The target is the AraC effector-binding domain-containing protein from *Pseudomonas*, and the binder is a minibinder of 68 residues.

Target sequence: MGLSGRDASIYKETTMPLSITELPAFTVMGLEYTGDGQGGSIAQLWHDVTHRLAELQLPSAPQQWFGLTLGPPPGALRYLAGIKVDENTPVPEGMLRYTVPAQKYLQFTHIGTTDTLPDTYEYLYARVLPERGLEPKKAVSFERYDEHFKGPDNPASEVNLYIPIY

Starting binder, the first reference: MSEETRERLRKIIREYFPDATDEEIELVIDRLDELGVPPPYQEALIEKYQTLLAKPFPNPRELLGIGR

The two are predicted to dock like this:
Amino acid sequence: MGLSGRDASIYKETTMPLSITELPAFTVMGLEYTGDGQGGSIAQLWHDVTHRLAELQLPSAPQQWFGLTLGPPPGALRYLAGIKVDENTPVPEGMLRYTVPAQKYLQFTHIGTTDTLPDTYEYLYARVLPERGLEPKKAVSFERYDEHFKGPDNPASEVNLYIPIY
Amino acid sequence: MSEETRERLRKIIREYFPDATDEEIELVIDRLDELGVPPPYQEALIEKYQTLLAKPFPNPRELLGIGR
């Protein structure tokens, strides 16, 4: 039961972060995990890519990180962790560059611990997408992390989710 | 949900989760049914579960604090 007329925080809750956005093509450089979804090696992937990119002595620390789901071939998850680069950026030995095509997305900002991400995706696929007449596209989806991601166990963490749509 | 649909979903879930038990598979199907996930979204959500269970959720600022 809300406090009538005197709770200014109610107005802030009506600006929840959902949008339909078109992005131009962009390029991510990083490292790829390929596996069957077993084991905890994606955390190792993020550790490895951050150390590998630090070896390149970039002029400034990256401000945004991207996790691309490249789609499974039958029996394997493919995931690329990295940073956005110019499409002409030379690829260091052992790294990959992937260009995400220009695409329309449902963008949703998850606020909460990563344990609650399944609830968010269930909500998006069962309610948000169908109720808005939006069909998911079999194409690259991704997460974007910026300074508002405060770790997997922080309830104030933001994870920016991008689901490709028609 | 029809039994034909459940059997199709069992096959799909086994492809994404080859080590899942029969009990785990049925729980996923039951969840999709409970949520009322329409057919075009069912496999897409199963695929997304695979990513979520691999826990690809970094803290880039903590990992890159050394890189300034």

Every structure, contact and outcome described here was computed, and none was tested by experiment.

### Trial 1: Tyr49Arg

If the Tyr49Arg replacement was tested, it was predicted to come out behind the reference. Tyr49 sat on the binder's third helix, where it hydrogen-bonded to the target's Glu122 and lay against it. Arg49 held no steady contact with the target, and the modelled pose shifted. Opposite charge alone evidently did not secure a partnership with Glu122; the likely cost was the loss of the tyrosine's combined polar and packing contact. The reference stayed as it was.

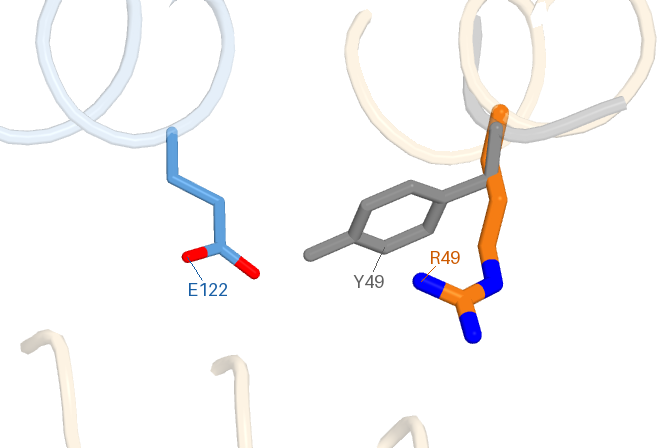
Close-up of Tyr49Arg near the target's Glu122, with the old side chain in gray, the new one in orange and the target's residue in blue. In every panel, a dashed line is a polar contact in that particular model; the text follows the consensus of the predictions, so the two can differ.

### Trial 2: Leu45Val

In the Leu45Val variant, predicted recognition of the target was far poorer. Leu45, on helix 3, packed against the target's Tyr121, Glu122 and Tyr125. With Val45, the model no longer settled on a dependable way of docking, so no new contacts can be read from it. Valine is also hydrophobic but smaller, and a plausible inference is that it filled this site too poorly. The starting design remained the reference.

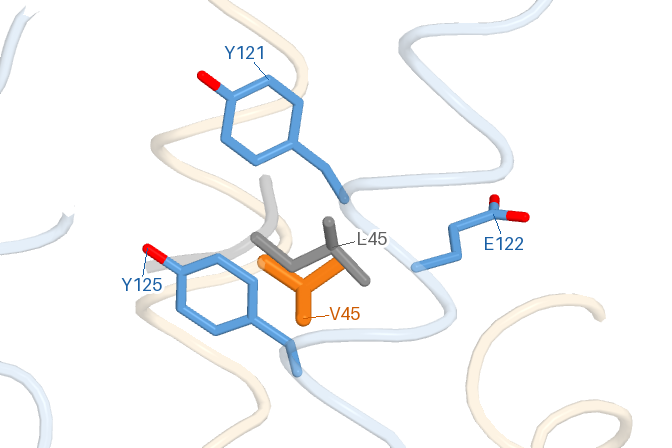
Close-up of Leu45Val beside the target's Tyr121, Glu122 and Tyr125.

### Trial 3: Tyr16His

Tyr16His was annotated as probably a much worse binder, again by prediction. Tyr16 belonged to helix 1 and rested on the target's Pro72, in a loop rich in proline. The histidine variant gave no reliable docked arrangement. Histidine keeps an aromatic ring but is smaller and more polar than tyrosine, which may have suited the proline surface less well. The replacement was not carried forward.

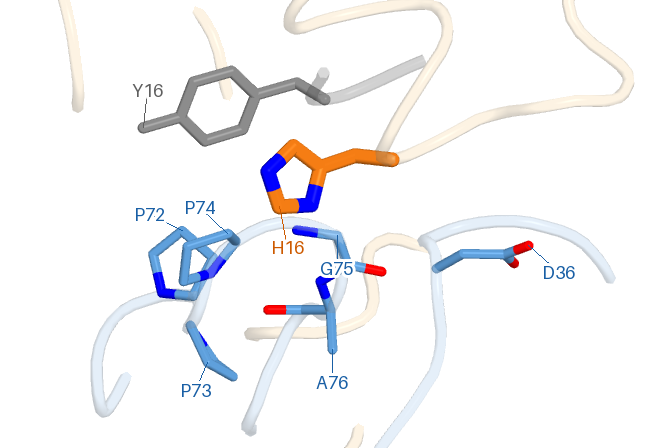
Close-up of Tyr16His, with the variant laid onto the earlier design's pose, near the target's Asp36, Pro72, Pro73, Pro74, Gly75 and Ala76.

### Trial 4: Leu52Ile

If Leu52Ile was tested, it was expected to come out level with the reference. Leu52, on helix 3, packed against the target's Leu117, Pro118 and Tyr121. Ile52 kept Pro118 and Tyr121 but lost Leu117, and two contacts made by helix 4 also disappeared. The similar size and hydrophobicity of the two side chains probably explain why so little changed in the prediction. The reference was kept.

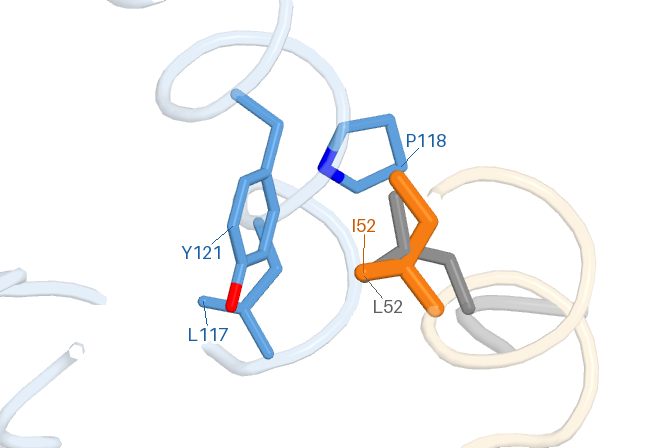
Close-up of Leu52Ile beside the target's Leu117, Pro118 and Tyr121.

### Trial 5: Leu45Ile

In the Leu45Ile variant, predicted recognition of the target was intact, about equal to the reference. Ile45 still packed against the target's Glu122 and Tyr125, though not Tyr121. Contacts near the binder's C-terminal end were rearranged, some gained and others lost. Isoleucine has as many carbons as leucine, whereas valine has one fewer, so the contrast with Leu45Val suggests that side-chain bulk matters here. The reference did not change.

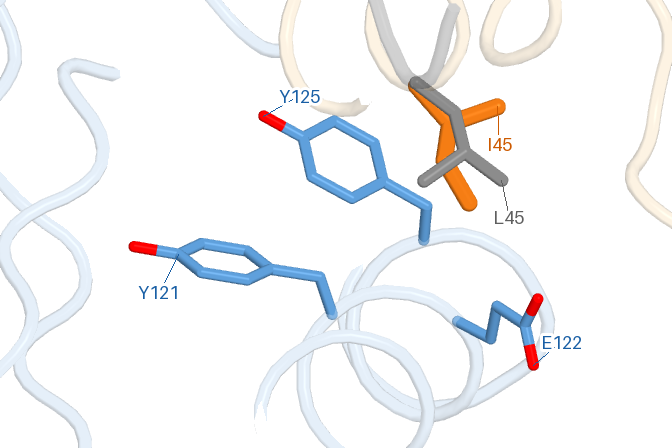
Close-up of Leu45Ile beside the target's Tyr121, Glu122 and Tyr125.

### Trial 6: Leu52Glu

Leu52Glu was annotated as probably a much worse binder. It placed a negative charge where Leu52 had met the target's Leu117, Pro118 and Tyr121. The prediction offered no trustworthy pose for the variant. The natural inference is that a charged side chain was poorly matched to this largely hydrophobic patch. Leu52 stayed in the reference.

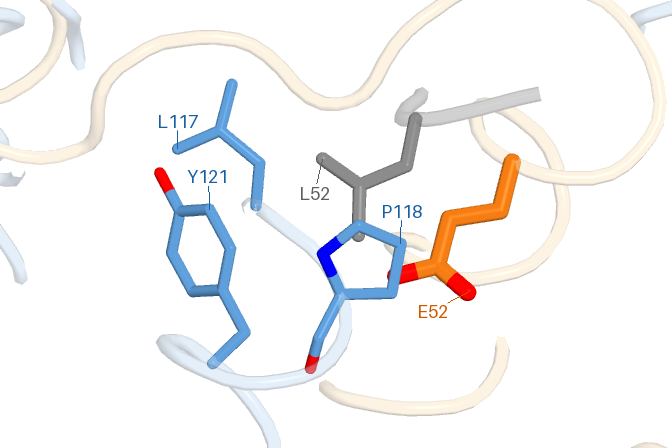
Close-up of Leu52Glu, with the variant laid onto the earlier design's pose, beside the target's Leu117, Pro118 and Tyr121.

### Trial 7: Leu52Gln

If Leu52Gln was tested, it was predicted to come out far behind the reference. Glutamine is close to glutamate in size but carries no charge, so this replacement helped separate the two properties. It too left the docking unresolved in the model. Polarity alone therefore appeared to be enough to disturb the contact with Leu117, Pro118 and Tyr121 of the target. Leu52 was retained again.

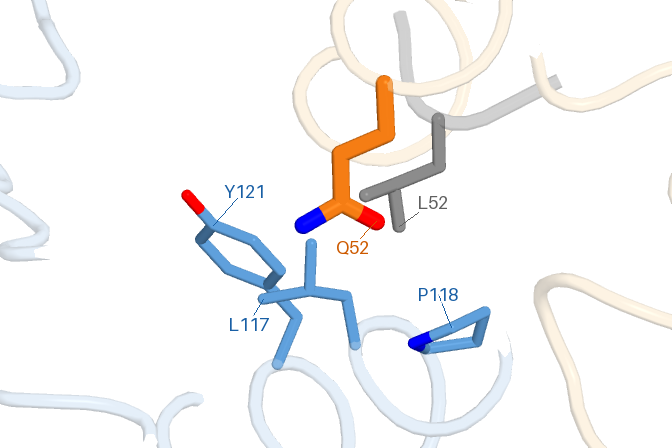
Close-up of Leu52Gln, with the variant laid onto the earlier design's pose, beside the target's Leu117, Pro118 and Tyr121.

### Trial 8: Tyr49Val

In the Tyr49Val variant, predicted recognition of the target was far poorer. The reference tyrosine both hydrogen-bonded to and packed against the target's Glu122. Valine's side chain cannot form a hydrogen bond and has no aromatic ring, and the model found no convincing placement for the variant. Together with Tyr49Arg, this result suggests that tyrosine's mixture of ring and polar group was useful beside Glu122. Tyr49 stayed.

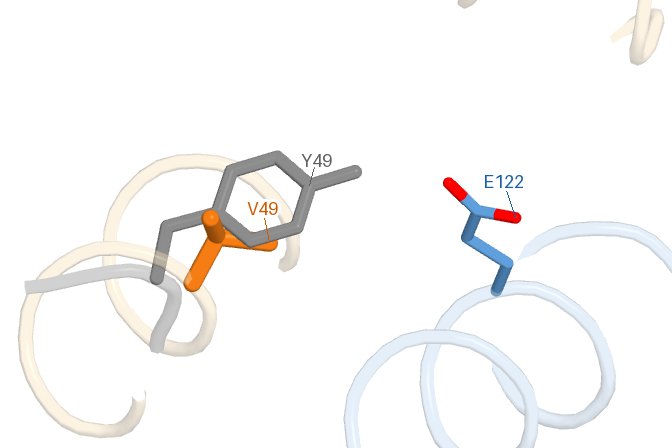
Close-up of Tyr49Val near the target's Glu122.

### Trial 9: Lys48Ile

Lys48Ile was annotated as probably a neutral change. Lys48, on helix 3, packed against the target's Tyr121 and hydrogen-bonded to Ser141. Ile48 gave up that hydrogen bond but packed against both Tyr121 and Tyr125. One reading is that added hydrophobic contact offset the lost polar one, although contacts elsewhere also shifted. The starting design was still the reference.

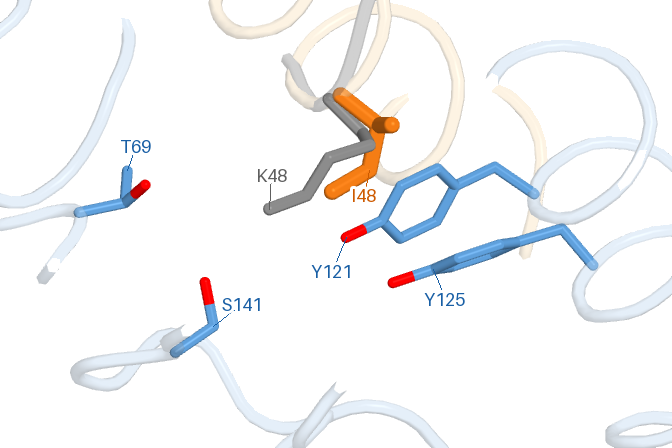
Close-up of Lys48Ile near the target's Thr69, Tyr121, Tyr125 and Ser141.

### Trial 10: Asp19Asn

If Asp19Asn was tested, it was predicted to come out ahead of the reference. Residue 19 lay in a loop of the binder, and neither the aspartate nor the asparagine held a steady contact with the target. The replacement removed a negative charge, but the contacts do not show why that should have helped. Elsewhere, the binder's Tyr41 gained packing against the target's Leu134, and helix 4 exchanged one contact with Trp65 for another. Asp19Asn was carried forward into a new reference.

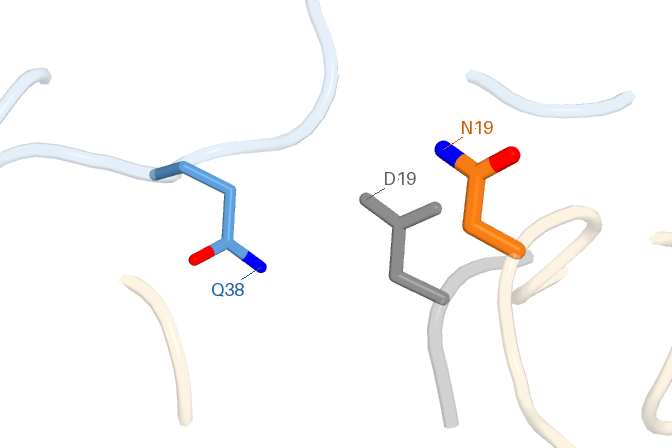
Close-up of Asp19Asn near the target's Gln38.

### Trial 11: Glu47Asp

In the Glu47Asp variant, predicted recognition of the target was poorer than for the reference containing Asn19. Glu47, on helix 3, packed against the target's Pro72, while Asp47 made no lasting contact. The two residues carry the same charge, but aspartate is one carbon shorter. Lost reach is therefore a more likely explanation than altered charge. Glu47 was kept.

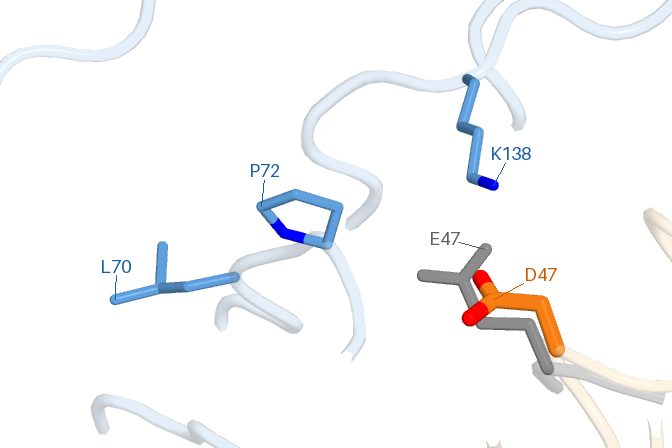
Close-up of Glu47Asp near the target's Leu70, Pro72 and Lys138.

### Trial 12: Leu45Pro

Leu45Pro was annotated as probably a much worse binder. In the reference, Leu45 still packed against the target's Tyr121, Glu122 and Tyr125 from within helix 3. The proline variant had no dependable predicted pose. Proline commonly disrupts helices, so the damage may have involved the helix itself as well as the lost leucine side chain. The reference was unchanged.

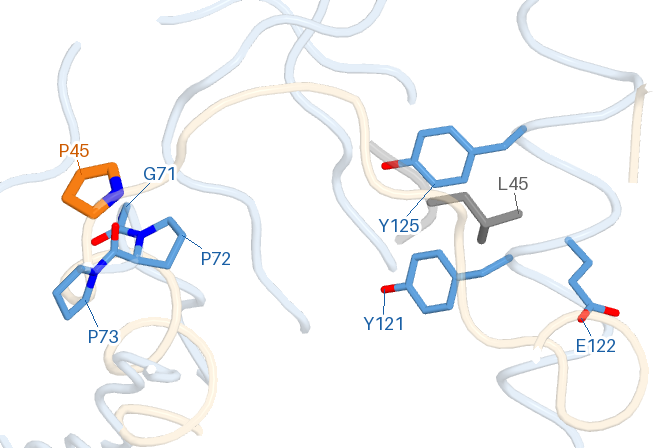
Close-up of Leu45Pro, with the variant laid onto the earlier design's pose, near the target's Gly71, Pro72, Pro73, Tyr121, Glu122 and Tyr125.

### Trial 13: Phe57Asn

If Phe57Asn was tested, it was expected to come out far behind the reference. Phe57 sat in the loop after helix 3 and packed against the target's Thr114 and Leu117. Asparagine is smaller, polar and not aromatic, and its variant did not dock consistently in the model. The loss of a large hydrophobic side chain is the simplest inference. Phe57 remained in place.

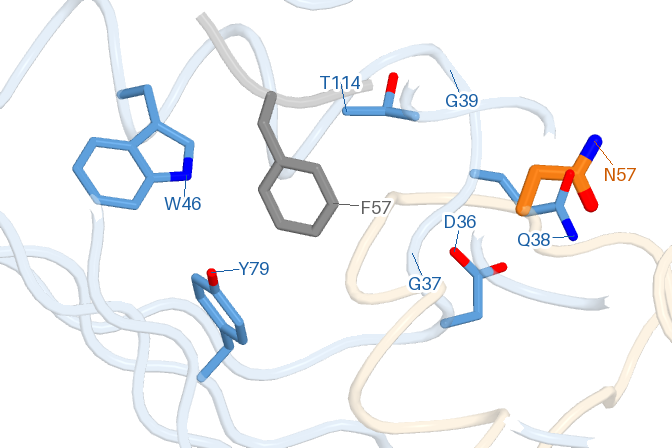
Close-up of Phe57Asn, with the variant laid onto the earlier design's pose, near the target's Asp36, Gly37, Gln38, Gly39, Trp46, Tyr79 and Thr114.

### Trial 14: Pro56Tyr

In the Pro56Tyr variant, predicted recognition of the target was better. Pro56, at the end of helix 3, had only a marginal contact with the target's Ile42. Tyr56 packed against Thr114 and Leu117, probably because its large aromatic side chain offered more surface. The pose also shifted: Asn19 now hydrogen-bonded to the target's Asp36, and Lys55 packed against Ile42, while Tyr41 lost Leu134 and Phe57 lost Thr114. The gain cannot be assigned to the new side chain's contacts alone. Pro56Tyr joined Asp19Asn in the reference.

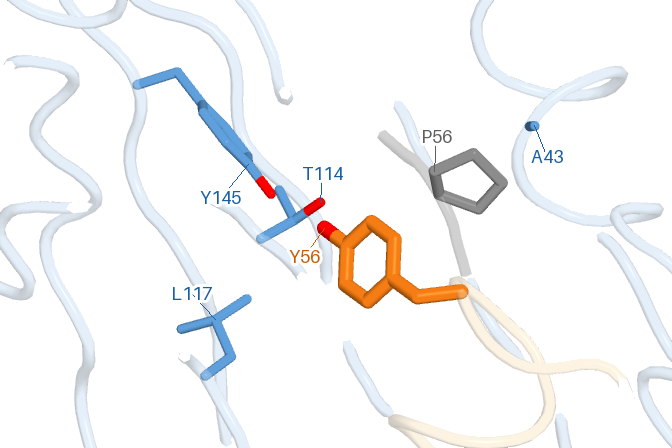
Close-up of Pro56Tyr near the target's Ala43, Thr114, Leu117 and Tyr145.

### Trial 15: Asn19Ser

Asn19Ser was annotated as probably a neutral change. By now, Asn19 hydrogen-bonded to the target's Asp36; Ser19 lost that bond and only grazed Gln38. Even so, the predicted outcome hardly moved, so this hydrogen bond did not appear decisive. Both side chains are uncharged, which may matter more here than the particular contact. The reference kept Asn19.

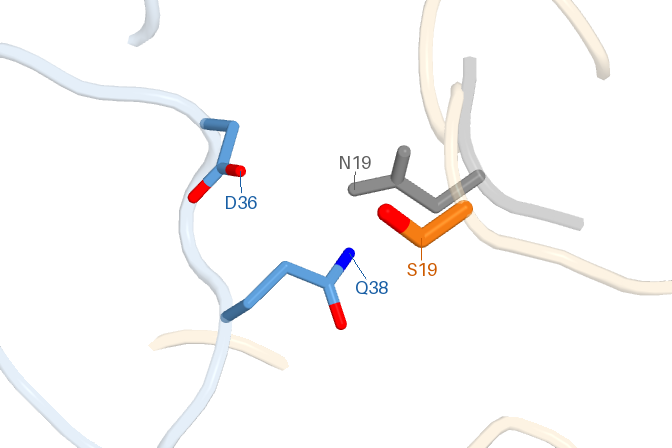
Close-up of Asn19Ser near the target's Asp36 and Gln38.

### Trial 16: Lys48Ser

If Lys48Ser was tested, it was predicted to come out ahead of the reference. Lys48 had packed against the target's Tyr121 and Tyr125 and hydrogen-bonded to Ser141. Ser48 kept only Tyr121, so its own contacts do not explain the improvement. Nearby, Arg31 gained packing against Glu122, and Glu47 against Pro73. A smaller side chain may have allowed a better local fit, but that remains a tentative inference. Lys48Ser was carried forward.

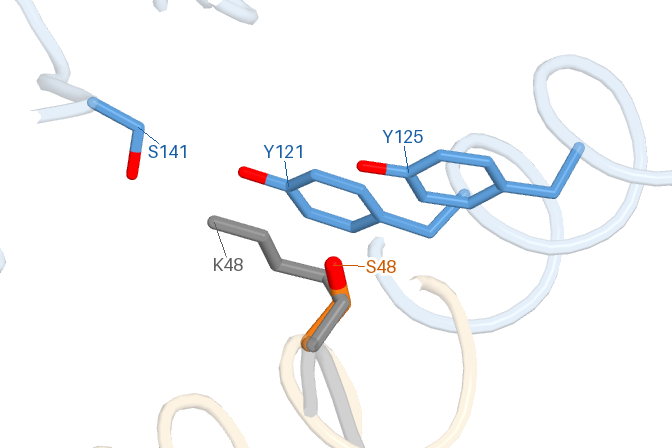
Close-up of Lys48Ser near the target's Tyr121, Tyr125 and Ser141.

### What this target wants from a binder

The overall best design combined Asp19Asn, Pro56Tyr and Lys48Ser, and was predicted to be far better than the starting binder.

Final binder: MSEETRERLRKIIREYFPNATDEEIELVIDRLDELGVPPPYQEALIESYQTLLAKYFPNPRELLGIGR

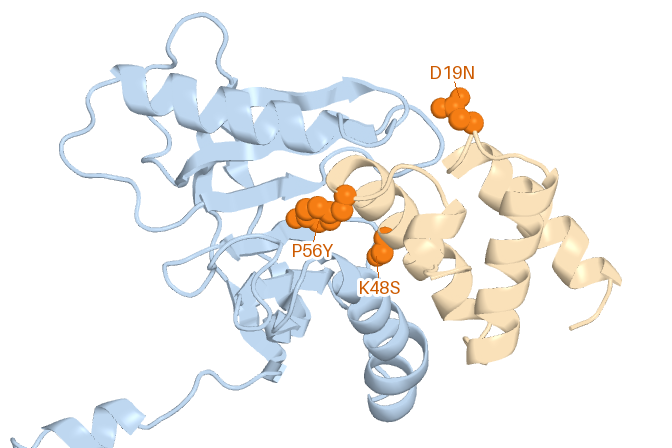
The whole final complex, with the target in pale blue, the binder in pale orange and the side chains that differ from the start shown as orange spheres.

The predictions favor a third helix that presents hydrophobic side chains to the target's Leu117, Pro118, Tyr121 and Tyr125. At position 52, leucine or isoleucine served, while glutamate and glutamine did not. Position 45 also accepted leucine or isoleucine; valine and proline were best avoided.

Aromatic residues suited several surrounding sites. Tyr49 paired with Glu122, and neither arginine nor valine replaced it well. Tyr16 faced the proline loop, where histidine fared badly. Phe57 was preferred to asparagine, and Tyr56 to proline, near Thr114 and Leu117, although the shift in pose clouds the reason for the latter gain.

At position 47, glutamate's reach was favored over the shorter aspartate. Position 48 was more tolerant: isoleucine roughly matched lysine in the starting design, and serine surpassed lysine in a later one. Position 19 favored asparagine over aspartate, with serine about equal to asparagine, so an uncharged residue seems sensible there even though the contacts do not settle why.